The target is a thiamine-binding protein domain-containing protein from Cellvibrionales.

Target sequence: MQVTIDVSMYPFDKEFKAPIKKFISKINLHKDLEIETFPTSTVVQGDYWEAMEAIKDTISLCNDPPEKAVYVLKVIPDYEAM

Starting antibody Fv, numbered sequentially along each chain: VH: QVQLVQSGAEVKKPGSSVKVSCKASGGIFRDDKYSWVRQAPGQGLEWMGWILPYLDLTNYAQKFQGRVIITADESSNTAYMELNSLKSEDTAVYYCAKIYHTVNLYTGEVDGNYFDIWGQGTMVTVSS VL: DIVLTQTPLSLPVSLGDQASISCRSSQSLRRRRGDRRLHWYLQKPGQSPKLLIYKASDRASGVPDRFSGSGSGTDFTLKISRVEAEDLGVYFCSQSYNPKLYTFGAGTKLELK

This is the structural model for those sequences.
Amino acid sequence: MQVTIDVSMYPFDKEFKAPIKKFISKINLHKDLEIETFPTSTVVQGDYWEAMEAIKDTISLCNDPPEKAVYVLKVIPDYEAM
Amino acid sequence: QVQLVQSGAEVKKPGSSVKVSCKASGGIFRDDKYSWVRQAPGQGLEWMGWILPYLDLTNYAQKFQGRVIITADESSNTAYMELNSLKSEDTAVYYCAKIYHTVNLYTGEVDGNYFDIWGQGTMVTVSS
Amino acid sequence: DIVLTQTPLSLPVSLGDQASISCRSSQSLRRRRGDRRLHWYLQKPGQSPKLLIYKASDRASGVPDRFSGSGSGTDFTLKISRVEAEDLGVYFCSQSYNPKLYTFGAGTKLELK
């Protein structure tokens, strides 16, 4: 199943750029996914299980060491945004 | 309407570096991606990389990885491209260009991804 | 890398002629949504490039309707119904199918006979 996931990340820290760039850097290591970054979000497109695993693993990586942030996911099954 | 104004022509020796500026006006600088594209004399166009100023996020073409540094200064609405270890084949006109690239908040639909506004170009000549 | 091959490389015309420029991609530029990620730029003599056509067929702001673009997934055409002096210059196709690497065709020079 194909999926599009729009991921918005809201770090609690006023120095928000570094945590967001870390997320972007790590999610982009997943070469089987199509990933594009905008000011407001990163759009991830590909196989459902691969996309969800990538996001799950990237959030975990970005929280080590802990980094308080809100992640808002819009998950659109059977849809190609790109 | 966005306008892009670049710094003046430069003459450089091999092995040196050049830093070209691109001042944007008429838009929200931090929200757009700014790209650098070069054109050797009598040749075609070659993309070098882009920056998203809001995040200081860069993406470089593999050919220029390690030699190019693209930066942005939000306080002056100016993007910069620095090319190091210059060689004679780096003689070219260097353009900055704004990328039109958007996402729809309801559908996640991505639109655009093309160079909608170009600067006037900056000639960089590398010679002994 | 996605290679774009433009033909012809030089296109001599008389004013008032119809002109046709081809851009062929090494792979399909059509997304499953139907979008075609091919764009056309015109570089007039001594000027920077300017956007002419985006997404294969959509005219940029201020571009006259004598310019039209068409194409399938790999084969794209730019047509000028009646060439005017202001249309002279080099036409480049470009792809954004791969958002991590933009590539251009080699260009087609539209020039007077």

All structures and binding effects here are computed estimates, and confirming them would take experiments.

Round 1 makes two substitutions, heavy-chain Y54K and light-chain R33K. Y54 lies against target F16 and P39 and has a backbone hydrogen bond to target K17, while R33 rests on target A81 and hydrogen-bonds to its backbone. The pair is predicted to boost binding, and both are kept. K54 still touches target P39 and adds a hydrogen bond to its backbone. K33 has no lasting contact, but neighboring light-chain R32 takes over the bond to target A81 and meets M82. Either rearrangement could account for the gain.

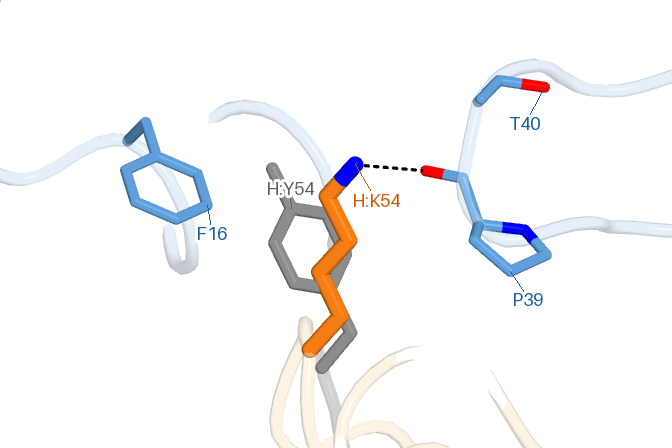
Heavy-chain Y54K, with the old side chain in gray, the new one in orange, and target F16, P39 and T40 in blue. Dashes in these pictures mark polar contacts in a single prediction; only those that persist from model to model count as bonds in the text.

Round 2 tries heavy-chain T107F in CDR-H3, where the threonine has a backbone hydrogen bond to target Y79. Predicted affinity decreases relative to the best design so far, so T107 stays. The phenylalanine only grazes Y79, and the bond passes to heavy-chain G108. Heavy-chain H101 also loses its hold on target E36, although heavy-chain K33 gains a salt bridge there. The bulky ring probably shifts the loop without finding a surface of its own.

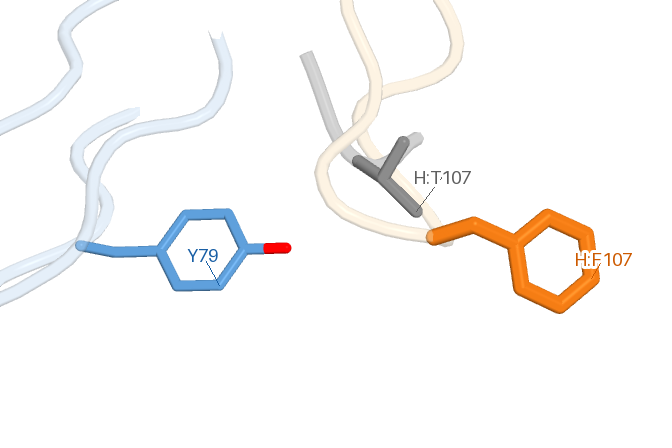
Heavy-chain T107F beside target Y79.

Round 3 tests heavy-chain E109Y, replacing a glutamate that only brushes target Y79 and A81. Predicted binding is essentially unchanged, and the substitution is not kept. The tyrosine skims the same residues just as lightly, which suggests that neither a charge nor a ring has much to engage from this position.

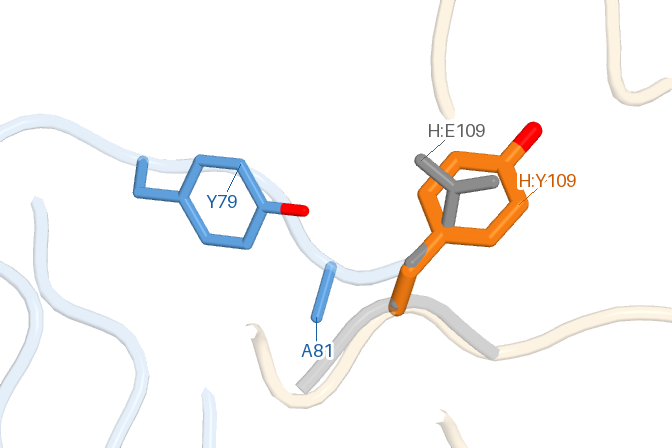
Heavy-chain E109Y near target Y79 and A81.

Round 4 combines heavy-chain L57F and V110T. L57 leans on target K21, while V110 sits against target F38, V43 and M82 and shares a backbone hydrogen bond with A81. The combination comes out behind in the prediction and is dropped. F57 reaches target I24 as well as K21. T110 keeps F38 and the backbone bond and adds a hydrogen bond to target E36, but gives up V43 and M82. A hydroxyl may be a poor trade for a methyl on this hydrophobic patch, though the phenylalanine could share the blame.

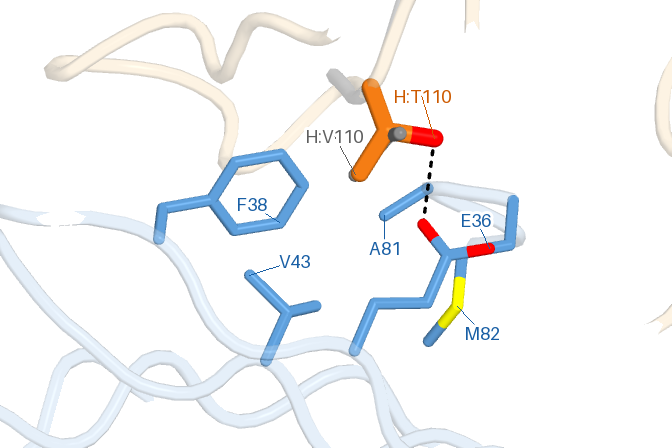
Heavy-chain V110T among target E36, F38, V43, A81 and M82.

Round 5 pairs heavy-chain R30S with heavy-chain E109L. R30 has no persistent contact with the target, and E109 lies at the fringe of target Y79 and A81. The result is computed to be neutral, and neither is carried forward. S30 is just as detached, L109 only skims target Y79, E80 and A81, and heavy-chain K54 loses its hydrogen bond to target P39. Both substituted positions look peripheral.

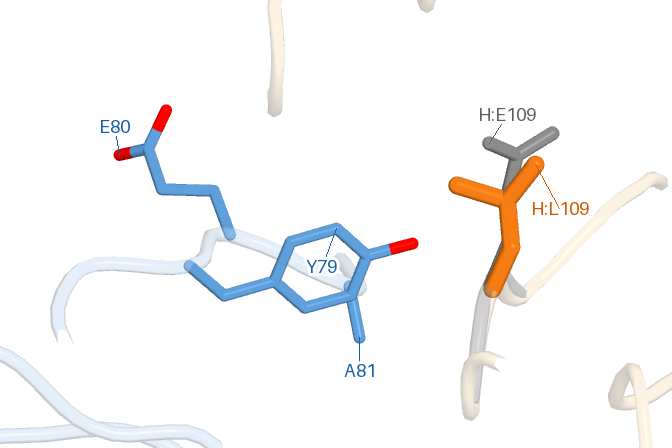
Heavy-chain E109L near target Y79, E80 and A81.

Round 6 introduces heavy-chain V103R in CDR-H3, where the valine rests against target F38. Predicted affinity increases, and R103 joins the best design so far. The arginine keeps F38, extends to target V43, forms a salt bridge with D6 and hydrogen-bonds to T40 and S41. It likely suits the site because its long aliphatic stem covers the hydrophobic surface while its charged tip reaches polar groups that valine cannot. This apparently outweighs the loss of the contact between heavy-chain V110 and target V43 and of the hydrogen bond from heavy-chain K54 to target P39.

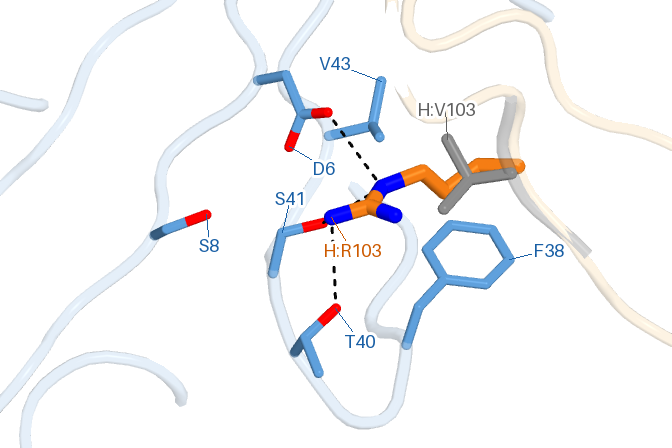
Heavy-chain V103R with target D6, S8, F38, T40, S41 and V43.

Round 7 makes light-chain R32G in CDR-L1, where the arginine lies along target E80 and M82. The substitution is computed to be unfavorable, so R32 remains. Glycine scarcely reaches either residue. The lost side-chain contact is the simplest explanation, and a more flexible loop may add to the cost.

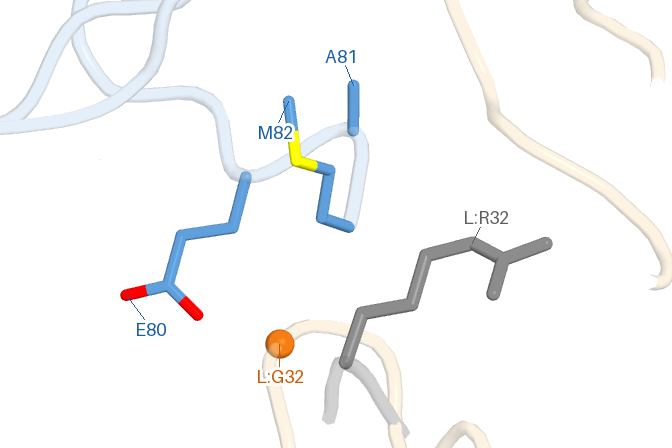
Light-chain R32G beside target E80, A81 and M82.

Round 8 examines light-chain Y97F in CDR-L3, at a tyrosine in glancing contact with target E36. Predicted binding stays about level, and Y97 is retained. The phenylalanine makes no steady contact with the target, so the hydroxyl seems to contribute little.

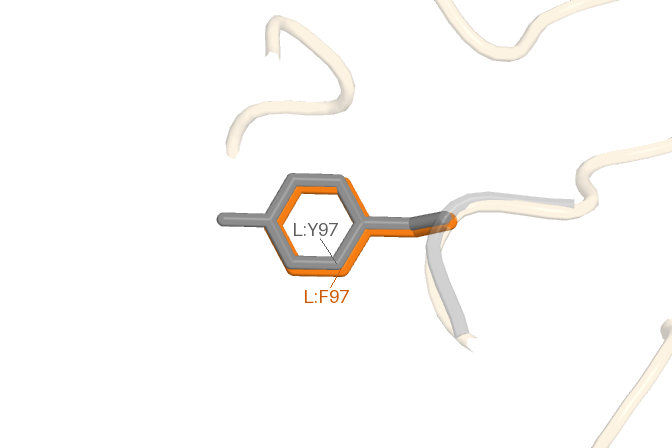
Light-chain Y97F, with no target residue close enough to be drawn.

Round 9 applies heavy-chain D56Y and R103Q. D56 has a backbone hydrogen bond to target K21, and R103 engages target D6, F38, T40, S41 and V43. Predicted binding is sharply reduced, and both are discarded. Y56 preserves the backbone bond. Q103 holds on to F38 and S41 but loses V43, T40 and the salt bridge to D6. The shorter, uncharged glutamine is the likelier cause, although removing an acid near target K21 may also matter, and this round cannot separate the two.

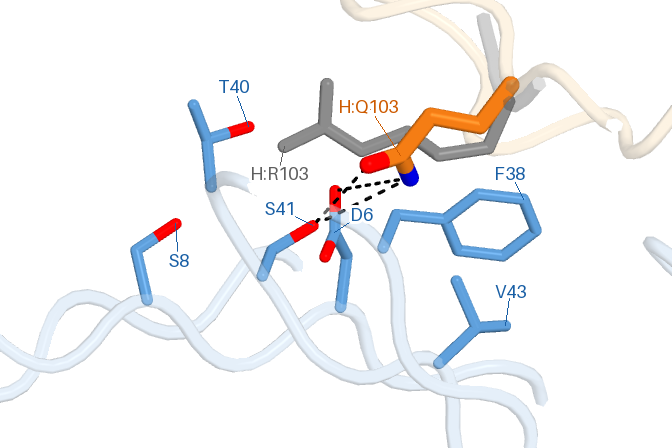
Heavy-chain R103Q with target D6, S8, F38, T40, S41 and V43.

Round 10 couples heavy-chain R30G with light-chain K100N. In the best design so far, R30 just grazes target F16, and K100 hydrogen-bonds to target N28. Together they are predicted to diminish binding, and neither is kept. G30 sits clear of the target, and N100 stays near N28 without the bond. Heavy-chain K33 also loses its hydrogen bond to the backbone of target T37, while light-chain R32 gains a salt bridge with target E80. The cost could come from a glycine loosening CDR-H1 or from the asparagine, and the contacts do not settle which.

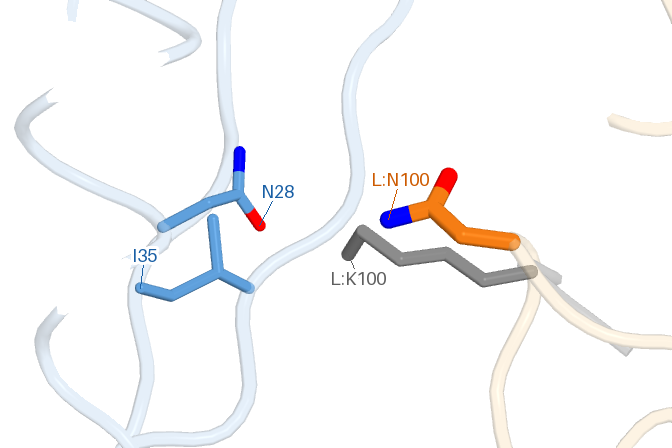
Light-chain K100N near target N28 and I35.

Round 11 tries heavy-chain L52V and V110I. L52 touches target P39, and V110 nestles against target F38, A81 and M82, with its backbone bonded to A81. Predicted affinity holds about steady, so the best design so far stands. V52 still meets P39, and I110 keeps the backbone bond while contacting target E36, F38, V43 and M82. The patch appears to accept a slightly larger branched hydrophobic residue without rewarding it.

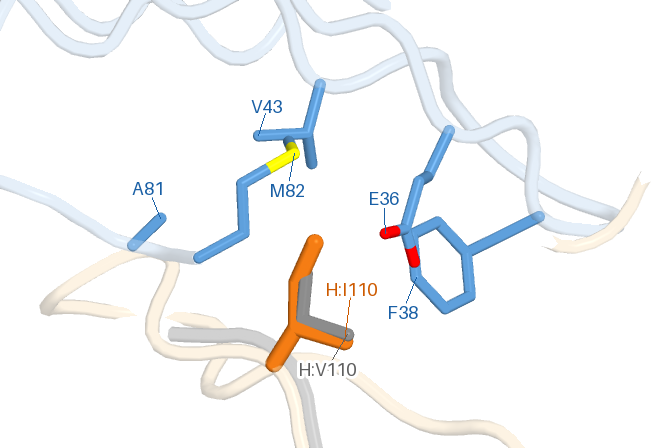
Heavy-chain V110I among target E36, F38, V43, A81 and M82.

Round 12 brings together heavy-chain K54R and light-chain K100I. K54 rests on target P39, and K100 donates a hydrogen bond to target N28. The pair comes out about even in the prediction and is not adopted. R54 spreads over target P39 and T40, while I100 only brushes N28. A gain and a loss may cancel, or both may be minor. The bonds to target N28 and T37 disappear here as they do in round 10, so their loss alone probably does not explain that earlier decline.

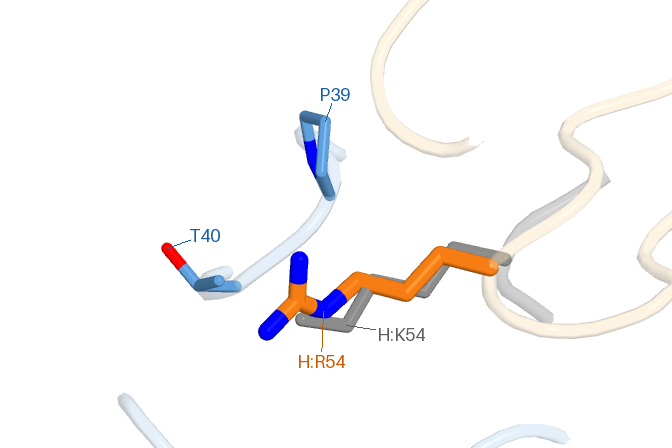
Heavy-chain K54R beside target P39 and T40.

Round 13 tests heavy-chain D31S and L57T. D31 is at the edge of target P39, and L57 lies against target K21. Predicted affinity decreases steeply, and both are rejected. S31 remains in faint contact with P39, while T57 hardly reaches target K21 and I24. Contacts with target Y79, A81 and M82 also slip elsewhere in the interface. A small polar residue at heavy-chain 57 plausibly covers the target helix less well than leucine, but an effect of D31S cannot be excluded.

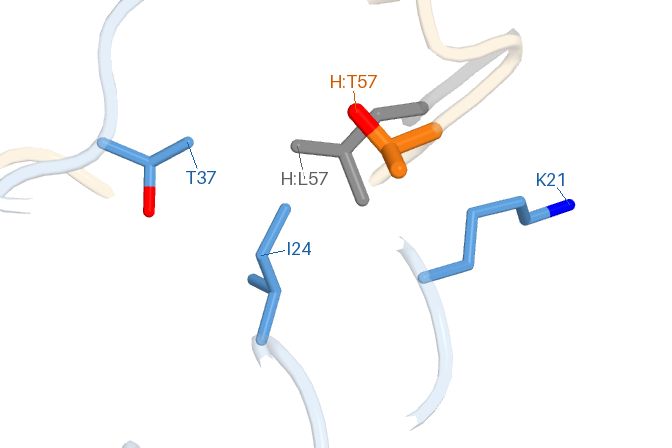
Heavy-chain L57T near target K21, I24 and T37.

Round 14 makes heavy-chain V110F, replacing the valine seated against target F38, A81 and M82. It is computed to be strongly unfavorable, so V110 stays. The ring contacts target E36, F38 and M82, and the backbone bond to A81 survives. However, heavy-chain R103 loses target V43, and light-chain R37 loses its salt bridge with target E36 as heavy-chain K33 gains one. Since isoleucine is tolerated in round 11, the likely problem is a rigid ring too large to fit without displacing its neighbors.

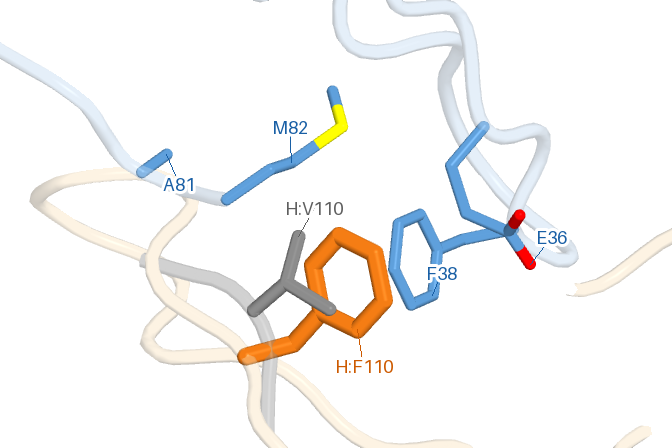
Heavy-chain V110F among target E36, F38, A81 and M82.

Round 15 takes heavy-chain L52V on its own, shortening the leucine that touches target P39. Predicted binding is effectively unchanged, and L52 is retained. Valine maintains the P39 contact, and heavy-chain K33 loses its bond to the backbone of target T37 at no evident cost. In agreement with round 11, either aliphatic side chain seems sufficient here.

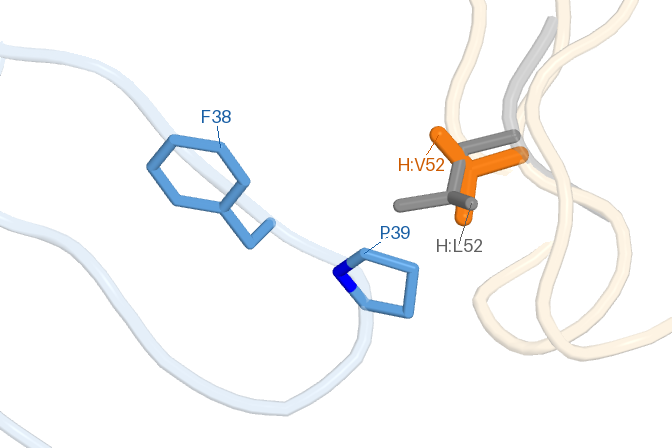
Heavy-chain L52V beside target F38 and P39.

Round 16 introduces heavy-chain L55M in CDR-H2, where the leucine sits against target I20. The variant comes out behind in the prediction and is set aside. Methionine still meets I20, but heavy-chain L57 moves from target K21 to T37 and heavy-chain V110 loses its close fit against target A81, while new polar contacts form with target K21 and E36. These mixed changes give no clear explanation, though branched leucine may fit the helix better than flexible methionine.

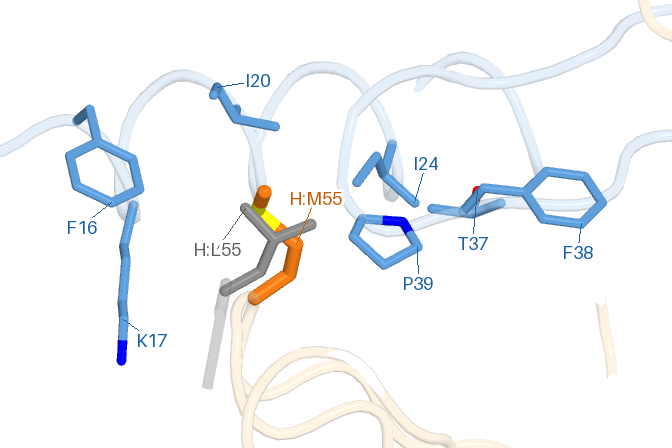
Heavy-chain L55M with target F16, K17, I20, I24, T37, F38 and P39.

Round 17 combines heavy-chain G108A and light-chain K33N. G108 lies just within reach of target D6, V43 and A81, and K33 has no stable partner on the target. Predicted binding is improved, and both are carried forward. The new methyl of A108 presses against D6. N33 settles against target A81 and M82 and hydrogen-bonds to the backbone of each. Salt bridges also appear from heavy-chain D56 to target K21 and from light-chain R32 to target E80. Alanine may fill a small gap and steady CDR-H3, and asparagine may secure the end of the target chain, but their separate contributions are unknown.

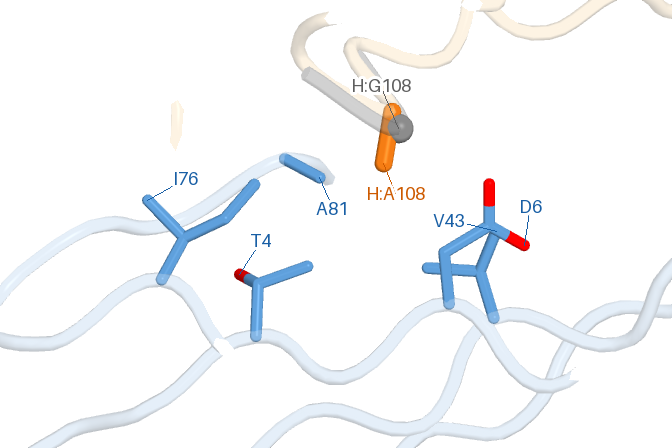
Heavy-chain G108A with target T4, D6, V43, I76 and A81.

Round 18 applies heavy-chain K54F and L55W, at residues touching target P39 and I20, respectively. The pair is predicted to diminish binding and is not kept. F54 contacts target K17 and P39, with a backbone hydrogen bond to K17. W55 spans target K17, I20, I24 and P39 and bonds to the backbone of F38. Meanwhile heavy-chain D56 loses both its salt bridge and its hydrogen bond to target K21, and heavy-chain L52 slides from target P39 to T37. The rings seem to win their contacts by pushing the rest of CDR-H2 out of position.

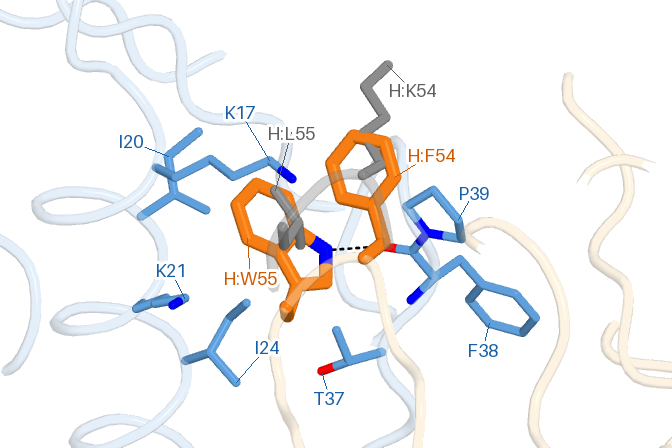
Heavy-chain K54F and L55W with target K17, I20, K21, I24, T37, F38 and P39.

The best design overall is the one from round 17, which comes out far ahead of the start in the prediction. It carries heavy-chain Y54K, V103R and G108A, together with light-chain R33N, reached by way of lysine.

Final sequence: VH: QVQLVQSGAEVKKPGSSVKVSCKASGGIFRDDKYSWVRQAPGQGLEWMGWILPKLDLTNYAQKFQGRVIITADESSNTAYMELNSLKSEDTAVYYCAKIYHTRNLYTAEVDGNYFDIWGQGTMVTVSS VL: DIVLTQTPLSLPVSLGDQASISCRSSQSLRRRNGDRRLHWYLQKPGQSPKLLIYKASDRASGVPDRFSGSGSGTDFTLKISRVEAEDLGVYFCSQSYNPKLYTFGAGTKLELK

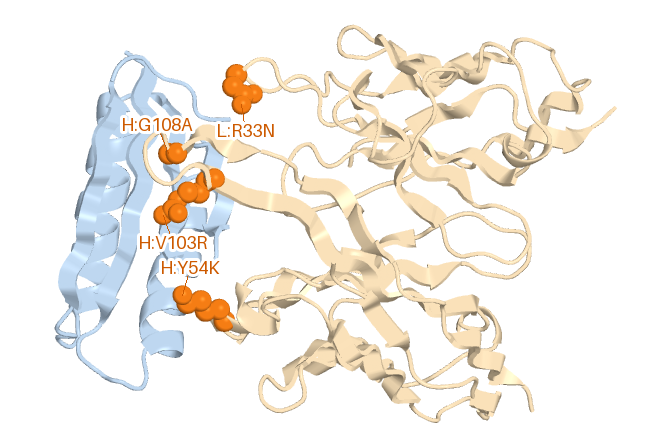
The whole final complex, with the target in pale blue, the binder in pale orange, and side chains that differ from the start as orange spheres.

Against this target, the predictions favor a CDR-H3 that covers the hydrophobic surface around target F38 and also reaches its polar border. The best-supported choice is arginine at heavy-chain 103, which links that surface to target D6, T40 and S41. Heavy-chain 110 is best served by valine or isoleucine, with its backbone bonded to target A81. Alanine at heavy-chain 108 and asparagine at light-chain 33 are favored as a pair.

In CDR-L1, the predictions favor keeping the long, basic side chain of light-chain R32 beside target E80. Light-chain R31 and R37 face the acidic patch of target E34 and E36, though neither is varied. In CDR-H2, they favor leucines at heavy-chain 55 and 57 against target I20 and K21, aspartate at 56 beside target K21, and lysine or arginine at 54 with leucine or valine at 52 over target P39. The evidence for 54, 56 and 57 comes only from paired substitutions.

The predictions argue against phenylalanine at heavy-chain 107 or 110, methionine at heavy-chain 55, aromatic rings at heavy-chain 54 and 55 together, and glycine at light-chain 32. Less directly, they disfavor threonine at heavy-chain 57 or 110 and glutamine at heavy-chain 103. Rim positions such as heavy-chain 109 and light-chain 97 make little difference, and extra contacts from a larger side chain appear to help only when the main interactions around it survive.